# Substitutions in a minibinder against a bacterial DUF427 domain-containing protein

Target sequence: MPQSPTAQVSIRHYHGTVTVRFIDAVLASTSHALSVRDDSTREEQVFIPFGDIYFEFLERSVSAEACPVKGEATLWTVRAMGRSVPDTMRSYGQNEASGPLREYGLFDPRKVSVELTPADAPAT

Starting binder sequence: SDVPEALLEEARRKLREAVPGVSEEDVENFVRAYVRGLRNLALAYGVSLAELLRDRPKVARYHAPMVGNFGSRVRARRAAA

The structures and binding outcomes described here all come from prediction, and none has been measured.

## N69H

I need a binder at least as good as the parent sequence, the best design so far. Does the N69H mutant clear that bar?

Result: Yes, it is predicted to match it. Binder Asn69, on helix 4, rests against target Tyr54. Histidine keeps that contact and reaches target Val26 and Phe57, while binder Pro65 loses touch with Tyr54. The wider reach brings no net gain, so the parent sequence stays.

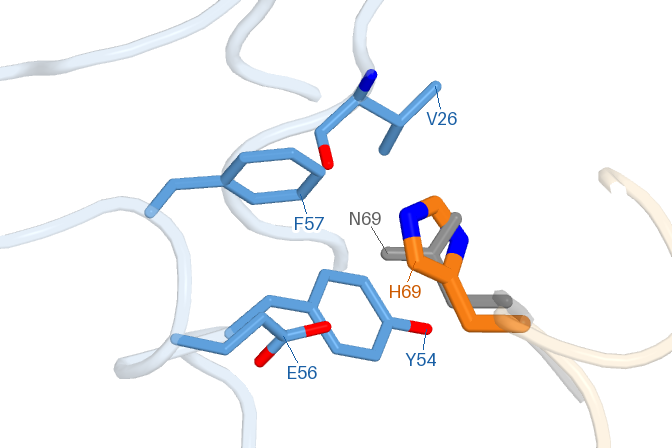
N69H near target Val26, Tyr54, Glu56 and Phe57, with the old side chain gray, the new one orange and target residues blue. Each close-up shows one of several predicted models, with close polar atoms joined by dashes; the text goes by what most predictions agree on, which may be fewer bonds.

## M66L

Does M66L make this a better binder?

Result: No, it is predicted to be about the same. Leucine lies against target Glu56 as methionine does, and the backbone of binder Pro65 gains a hydrogen bond to target Tyr54. One hydrophobic side chain seems to stand in for the other, and the substitution is not kept.

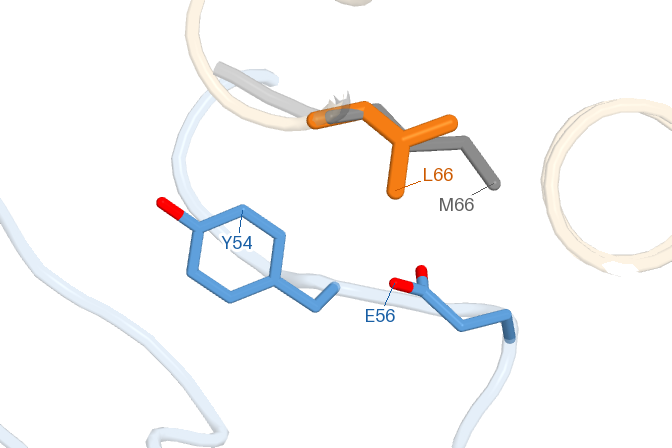
M66L with target Tyr54 and Glu56.

## L43E

What happens to affinity for the target when L43E is introduced?

Result: Predicted affinity holds steady. Binder Leu43, on helix 2, packs against target Arg60 and Trp76, and its backbone hydrogen-bonds to target Gln94. Glutamate only grazes Arg60 and Trp76, forming no salt bridge, which suggests that the leucine's contacts are dispensable. The parent sequence is unchanged.

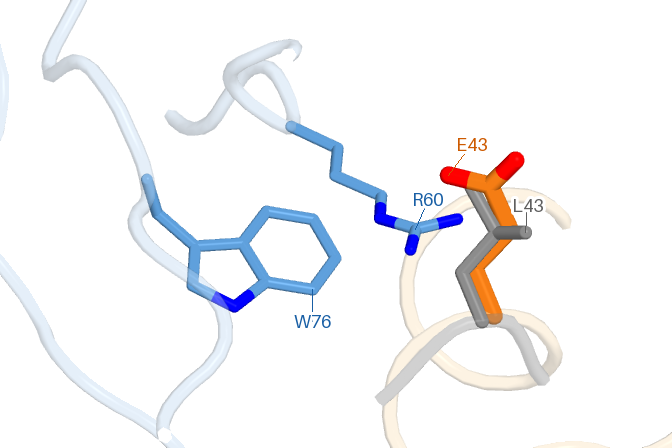
L43E with target Arg60 and Trp76.

## Y62R

Would Y62R disrupt binding to the target?

Result: Yes, predicted binding is severely disrupted. Binder Tyr62, on helix 4, hydrogen-bonds to target Glu56 and the backbone of target Phe55. The mutant cannot be placed reliably on the target, so its contacts are unknown. A flexible, charged side chain may be a poor fit here, and tyrosine stays.

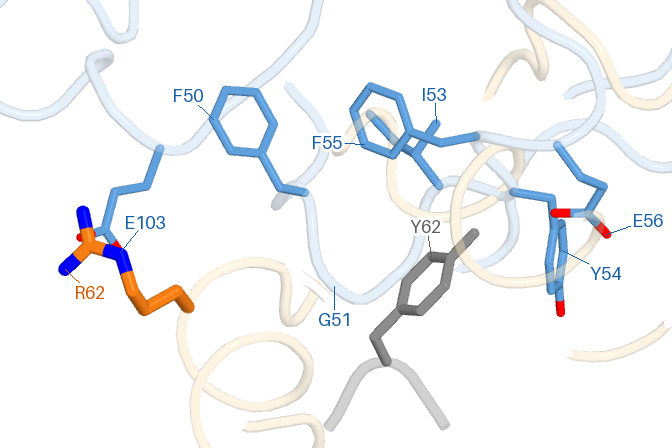
Y62R overlaid on the parent's pose, with target Phe50, Tyr54, Phe55 and Glu56.

## A44K

How would A44K change the binder's engagement with the target?

Result: It greatly weakens predicted engagement and is set aside. Binder Ala44, on helix 2, tucks its methyl group against target Phe50, Phe55 and Trp76. No dependable complex emerges with lysine, whose length and charge both seem ill suited to this aromatic cluster.

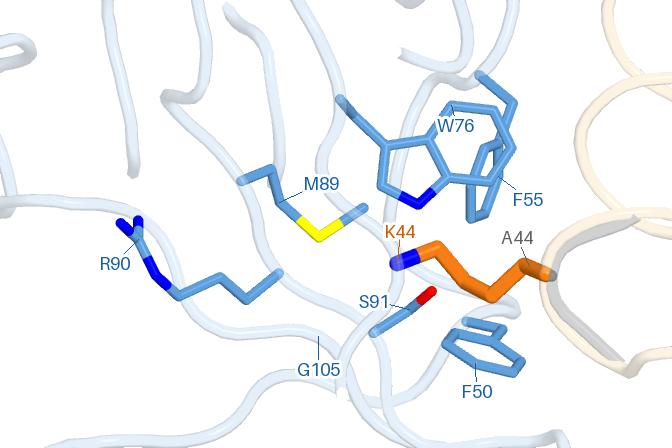
A44K overlaid on the parent's pose, with target Phe50, Phe55 and Trp76.

## A44N

In what direction, if any, would A44N move binding?

Result: Sharply downward in the prediction, so alanine stays. Asparagine is neutral and shorter than lysine, yet this mutant's placement is also uncertain. Charge alone therefore cannot explain both losses. The amide may be too large or too polar for the target rings around binder Ala44.

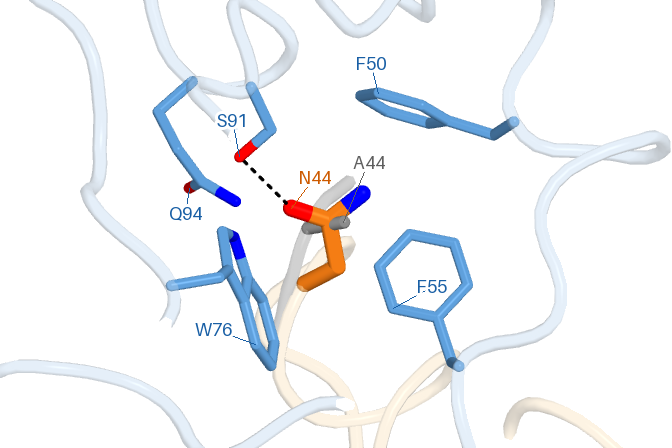
A44N with target Phe50, Phe55 and Trp76.

## A44L

Is the A44L mutant at least as good as the parent sequence?

Result: No, it is predicted to fall far short and is dropped. Leucine is hydrophobic enough for target Phe50, Phe55 and Trp76, but again no trustworthy binding arrangement appears. With charged, polar and hydrophobic replacements all failing, the likeliest explanation is that there is little room beyond alanine's methyl group.

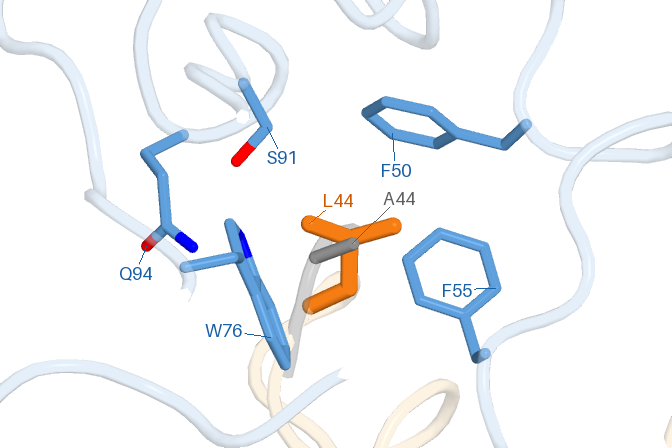
A44L with target Phe50, Phe55 and Trp76.

## Y62I

Does Y62I improve the binder?

Result: No, predicted binding is much the same. Isoleucine gives up tyrosine's hydrogen bonds to target Phe55 and Glu56 and merely brushes target Gly51. Binder Arg73 also loses its salt bridge to Glu56. The contacts do not explain this tolerance, though a hydrophobic side chain may suit the site better than arginine. The parent sequence stands.

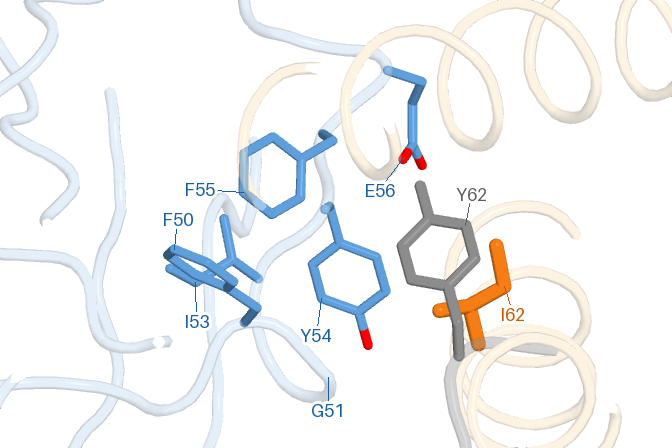
Y62I with target Gly51, Phe55 and Glu56.

## M66N

What does introducing M66N do to affinity?

Result: Computed affinity stays level. Where methionine touches target Glu56, asparagine touches target Tyr54. Binder Asn69 shifts from Tyr54 to target Phe57, and binder Arg56 gains a salt bridge to target Glu103. Meanwhile, binder Arg73 loses its bridge to Glu56, and binder Leu43 leaves target Arg60. These changes may cancel out, and methionine is retained.

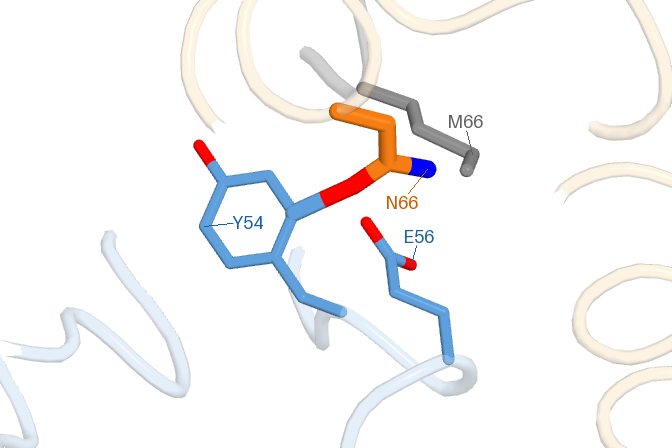
M66N with target Tyr54 and Glu56.

## G37A

Would G37A disrupt binding?

Result: No, it enhances predicted binding, and this mutant becomes the parent sequence. Binder Gly37, on helix 2, hardly reaches target Phe55 and Glu56, whereas alanine packs against both. Binder Tyr62 also gains contact with target Gly51 and a hydrogen bond to the backbone of target Ile53. The methyl group probably fills a small gap, and alanine may also steady the helix.

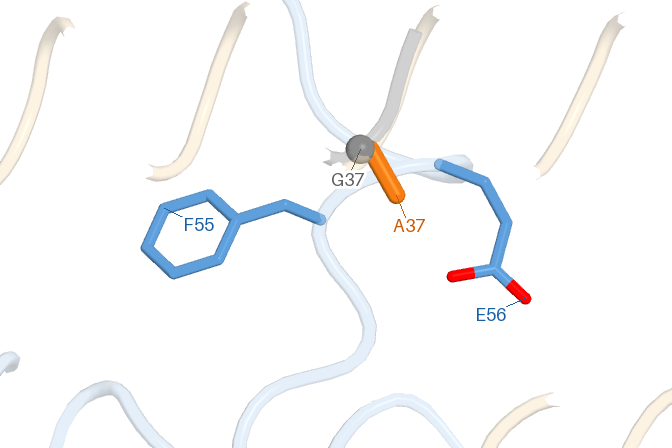
G37A with target Phe55 and Glu56.

## N69F

How would N69F alter engagement with the target?

Result: It weakens modelled engagement and is not kept. In this parent, binder Asn69 touches target Tyr54 and hydrogen-bonds to the backbone of target Val26. Phenylalanine contacts target Tyr54 and Phe57 but cannot make that bond. Binder Pro65 and Arg73 lose their respective contacts with those rings, so the new side chain may be displacing its neighbours, although binder Tyr62 gains contact with target Phe55.

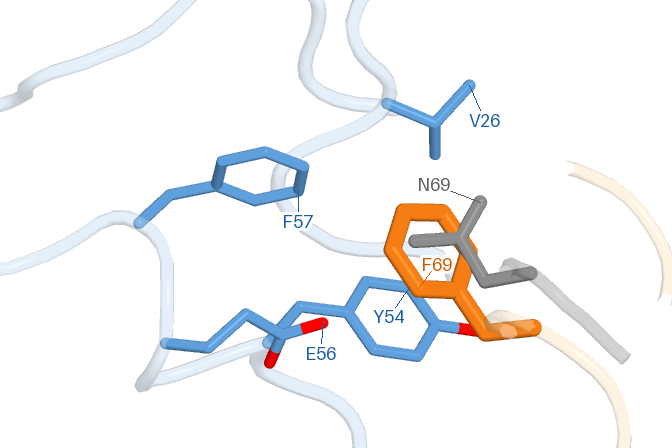
N69F with target Val26, Tyr54 and Phe57.

## M66Q

Which way, if at all, would M66Q move binding?

Result: Downward, according to the prediction. Glutamine still meets target Glu56, and binder Arg56 gains a salt bridge to target Glu103. However, binder Tyr62 loses its contact with target Gly51 and its hydrogen bonds to the target backbone at Ile53 and Phe55. The cost may thus come from unsettling a neighbour one helical turn away. The parent sequence stays.

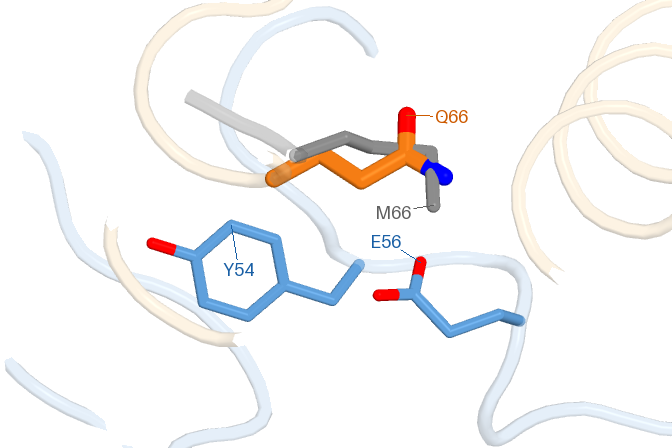
M66Q with target Tyr54 and Glu56.

## M66F

I need to equal or beat the parent sequence. Does the M66F mutant clear that bar?

Result: Yes, it is predicted to surpass it, and M66F joins G37A in the parent sequence. Like methionine, phenylalanine lies against target Glu56. Binder Tyr62 gains packing with target Phe55, while binder Pro65 eases off target Tyr54 and binder Asn69 loses its hydrogen bond to target Val26. The rigid ring may brace the local packing, though the contacts alone do not settle this.

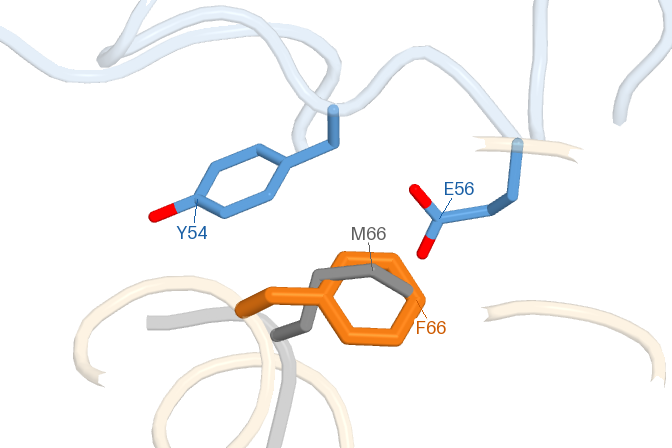
M66F with target Tyr54 and Glu56.

## L41K

Does L41K make a better binder?

Result: No, it is predicted to make a far worse one, so leucine stays. Binder Leu41, on helix 2, lies across target Phe50 and Phe55, while lysine retains only Phe55. Binder Ala33 and Arg36 also lose their hold on target Glu56. A charge on this hydrophobic patch probably unseats the helix, outweighing new contacts from binder Pro65 and Asn69 to target Tyr54 and Phe57.

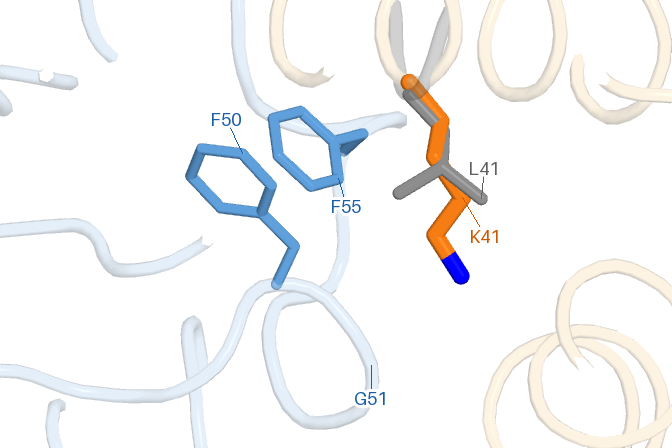
L41K with target Phe50, Gly51 and Phe55.

## N69V

What happens to affinity when N69V is introduced?

Result: Predicted affinity falls, and the mutant is set aside. Valine touches target Tyr54 just as asparagine does, so the contacts offer no explanation. Valine's branched shape is a mediocre fit for helices, and its loss alongside phenylalanine's suggests that this position prefers some polarity.

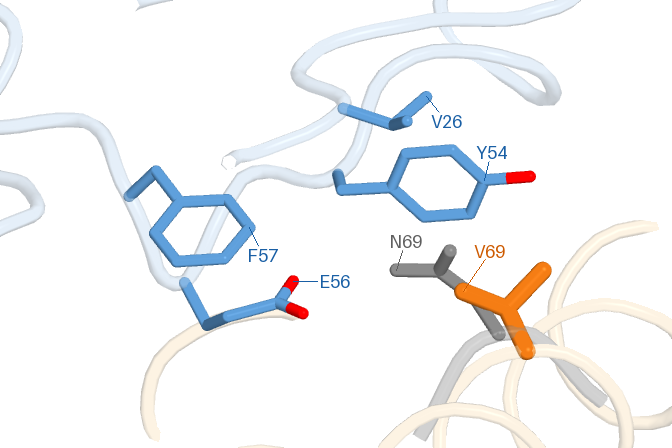
N69V with target Val26, Tyr54 and Phe57.

## A37V

Would A37V disrupt binding to the target?

Result: Yes, modelled binding is badly disrupted, and alanine is retained. Valine still meets target Phe55 and Glu56, but binder Ala33 and Arg36 stop packing against Glu56, and binder Leu41 leaves target Phe50. The space that accepts one methyl group seems too tight for valine, which may prop helix 2 away from the target.

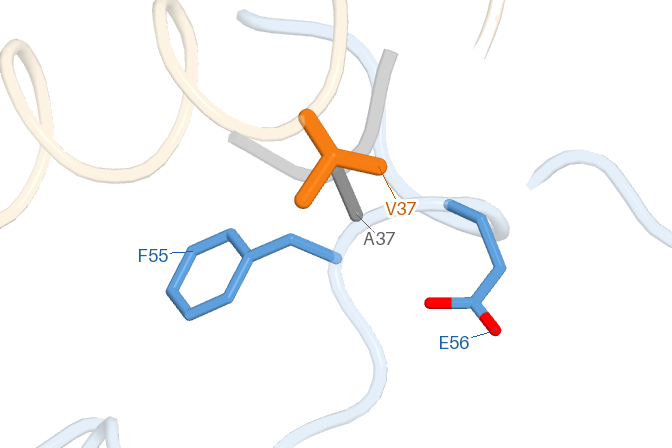
A37V with target Phe55 and Glu56.

## Y62H

How would Y62H change engagement with the target?

Result: Predicted engagement becomes much weaker, so tyrosine stays. Binder Tyr62 now packs against target Gly51 and Phe55 and hydrogen-bonds to the target backbone at Ile53 and Phe55. Histidine only skims target Gly51, Asp52 and Ile53. Binder Pro65 and Asn69 gain contacts, but helix 2 loses packing with target Glu56 and Trp76. Since an earlier parent tolerates isoleucine, lost hydrophobic character may matter more than lost hydrogen bonds.

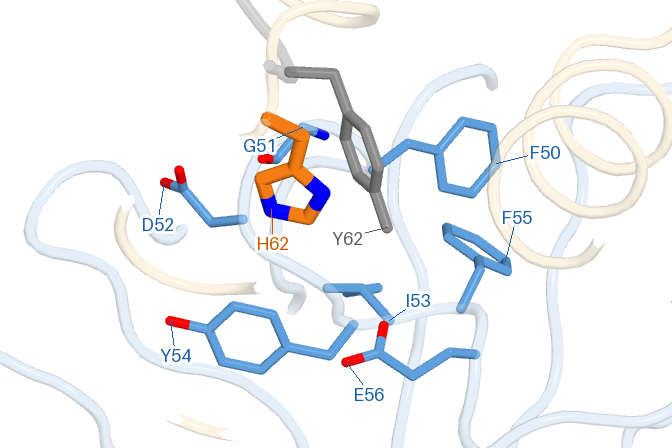
Y62H with target Gly51, Asp52, Ile53 and Phe55.

## P65L

In what direction, if any, would P65L move binding?

Result: In neither direction, as predicted binding stays put. Binder Pro65, on helix 4, makes only glancing contact with target Gly51 and Tyr54, whereas leucine rests against target Asp52 and Tyr54. Binder Arg61 gains a hydrogen bond to the Gly51 backbone, but binder Tyr62 and Arg73 lose packing with target Phe55 and Phe57, respectively. The trade appears even, and proline stays.

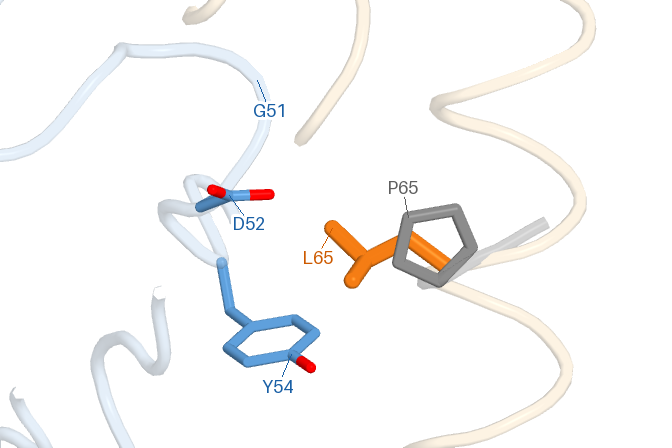
P65L with target Gly51, Asp52 and Tyr54.

## N69E

Does the N69E mutant meet the bar set by the parent sequence?

Result: Yes, it is expected to match it, though it does not replace it. Glutamate keeps asparagine's contact with target Tyr54 and adds target Val26, while binder Leu43 and Tyr62 lose packing with target Trp76 and Phe55, respectively. As with histidine, the outcome suggests that position 69 accepts varied polar side chains.

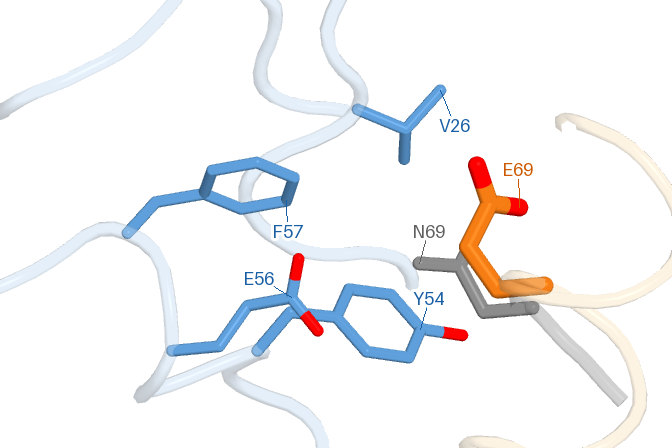
N69E with target Val26, Tyr54 and Phe57.

## What this target wants from a binder

The best design carries G37A and M66F. It is predicted to bind far better than the starting design, through a confidently modelled interface.

Final binder sequence: SDVPEALLEEARRKLREAVPGVSEEDVENFVRAYVRALRNLALAYGVSLAELLRDRPKVARYHAPFVGNFGSRVRARRAAA

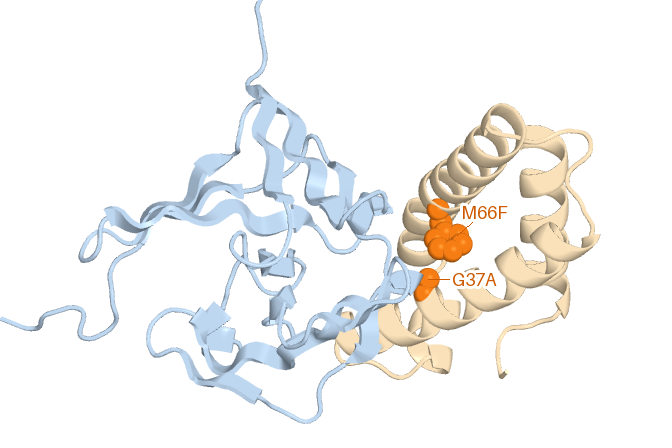
The whole final complex, with the target pale blue, the binder pale orange and the substituted side chains Ala37 and Phe66 as orange spheres.

The predictions favor a close fit between binder helix 2 and the target's aromatic cluster of Phe50, Phe55 and Trp76. Binder positions 37 and 44 do best with alanine: glycine seems to leave a gap at 37, and every larger residue tried at either site fares far worse. Position 41 favors hydrophobic leucine over lysine, while 43 tolerates glutamate. Binder Arg36 and Asn40 hydrogen-bond to the target backbone, though no mutant tests their importance.

On binder helix 4, the predictions favor tyrosine at 62, with isoleucine tolerated in the starting design, and phenylalanine at 66 against target Glu56. Position 69 suits polar residues, and 65 accepts proline or leucine.

The changes to avoid, on these predictions, are extra bulk at binder positions 37 and 44, lysine at 41, arginine or histidine at 62, glutamine at 66, and phenylalanine or valine at 69. A substitution is best judged across the whole interface, because a side chain can keep its own contacts while its neighbours lose theirs.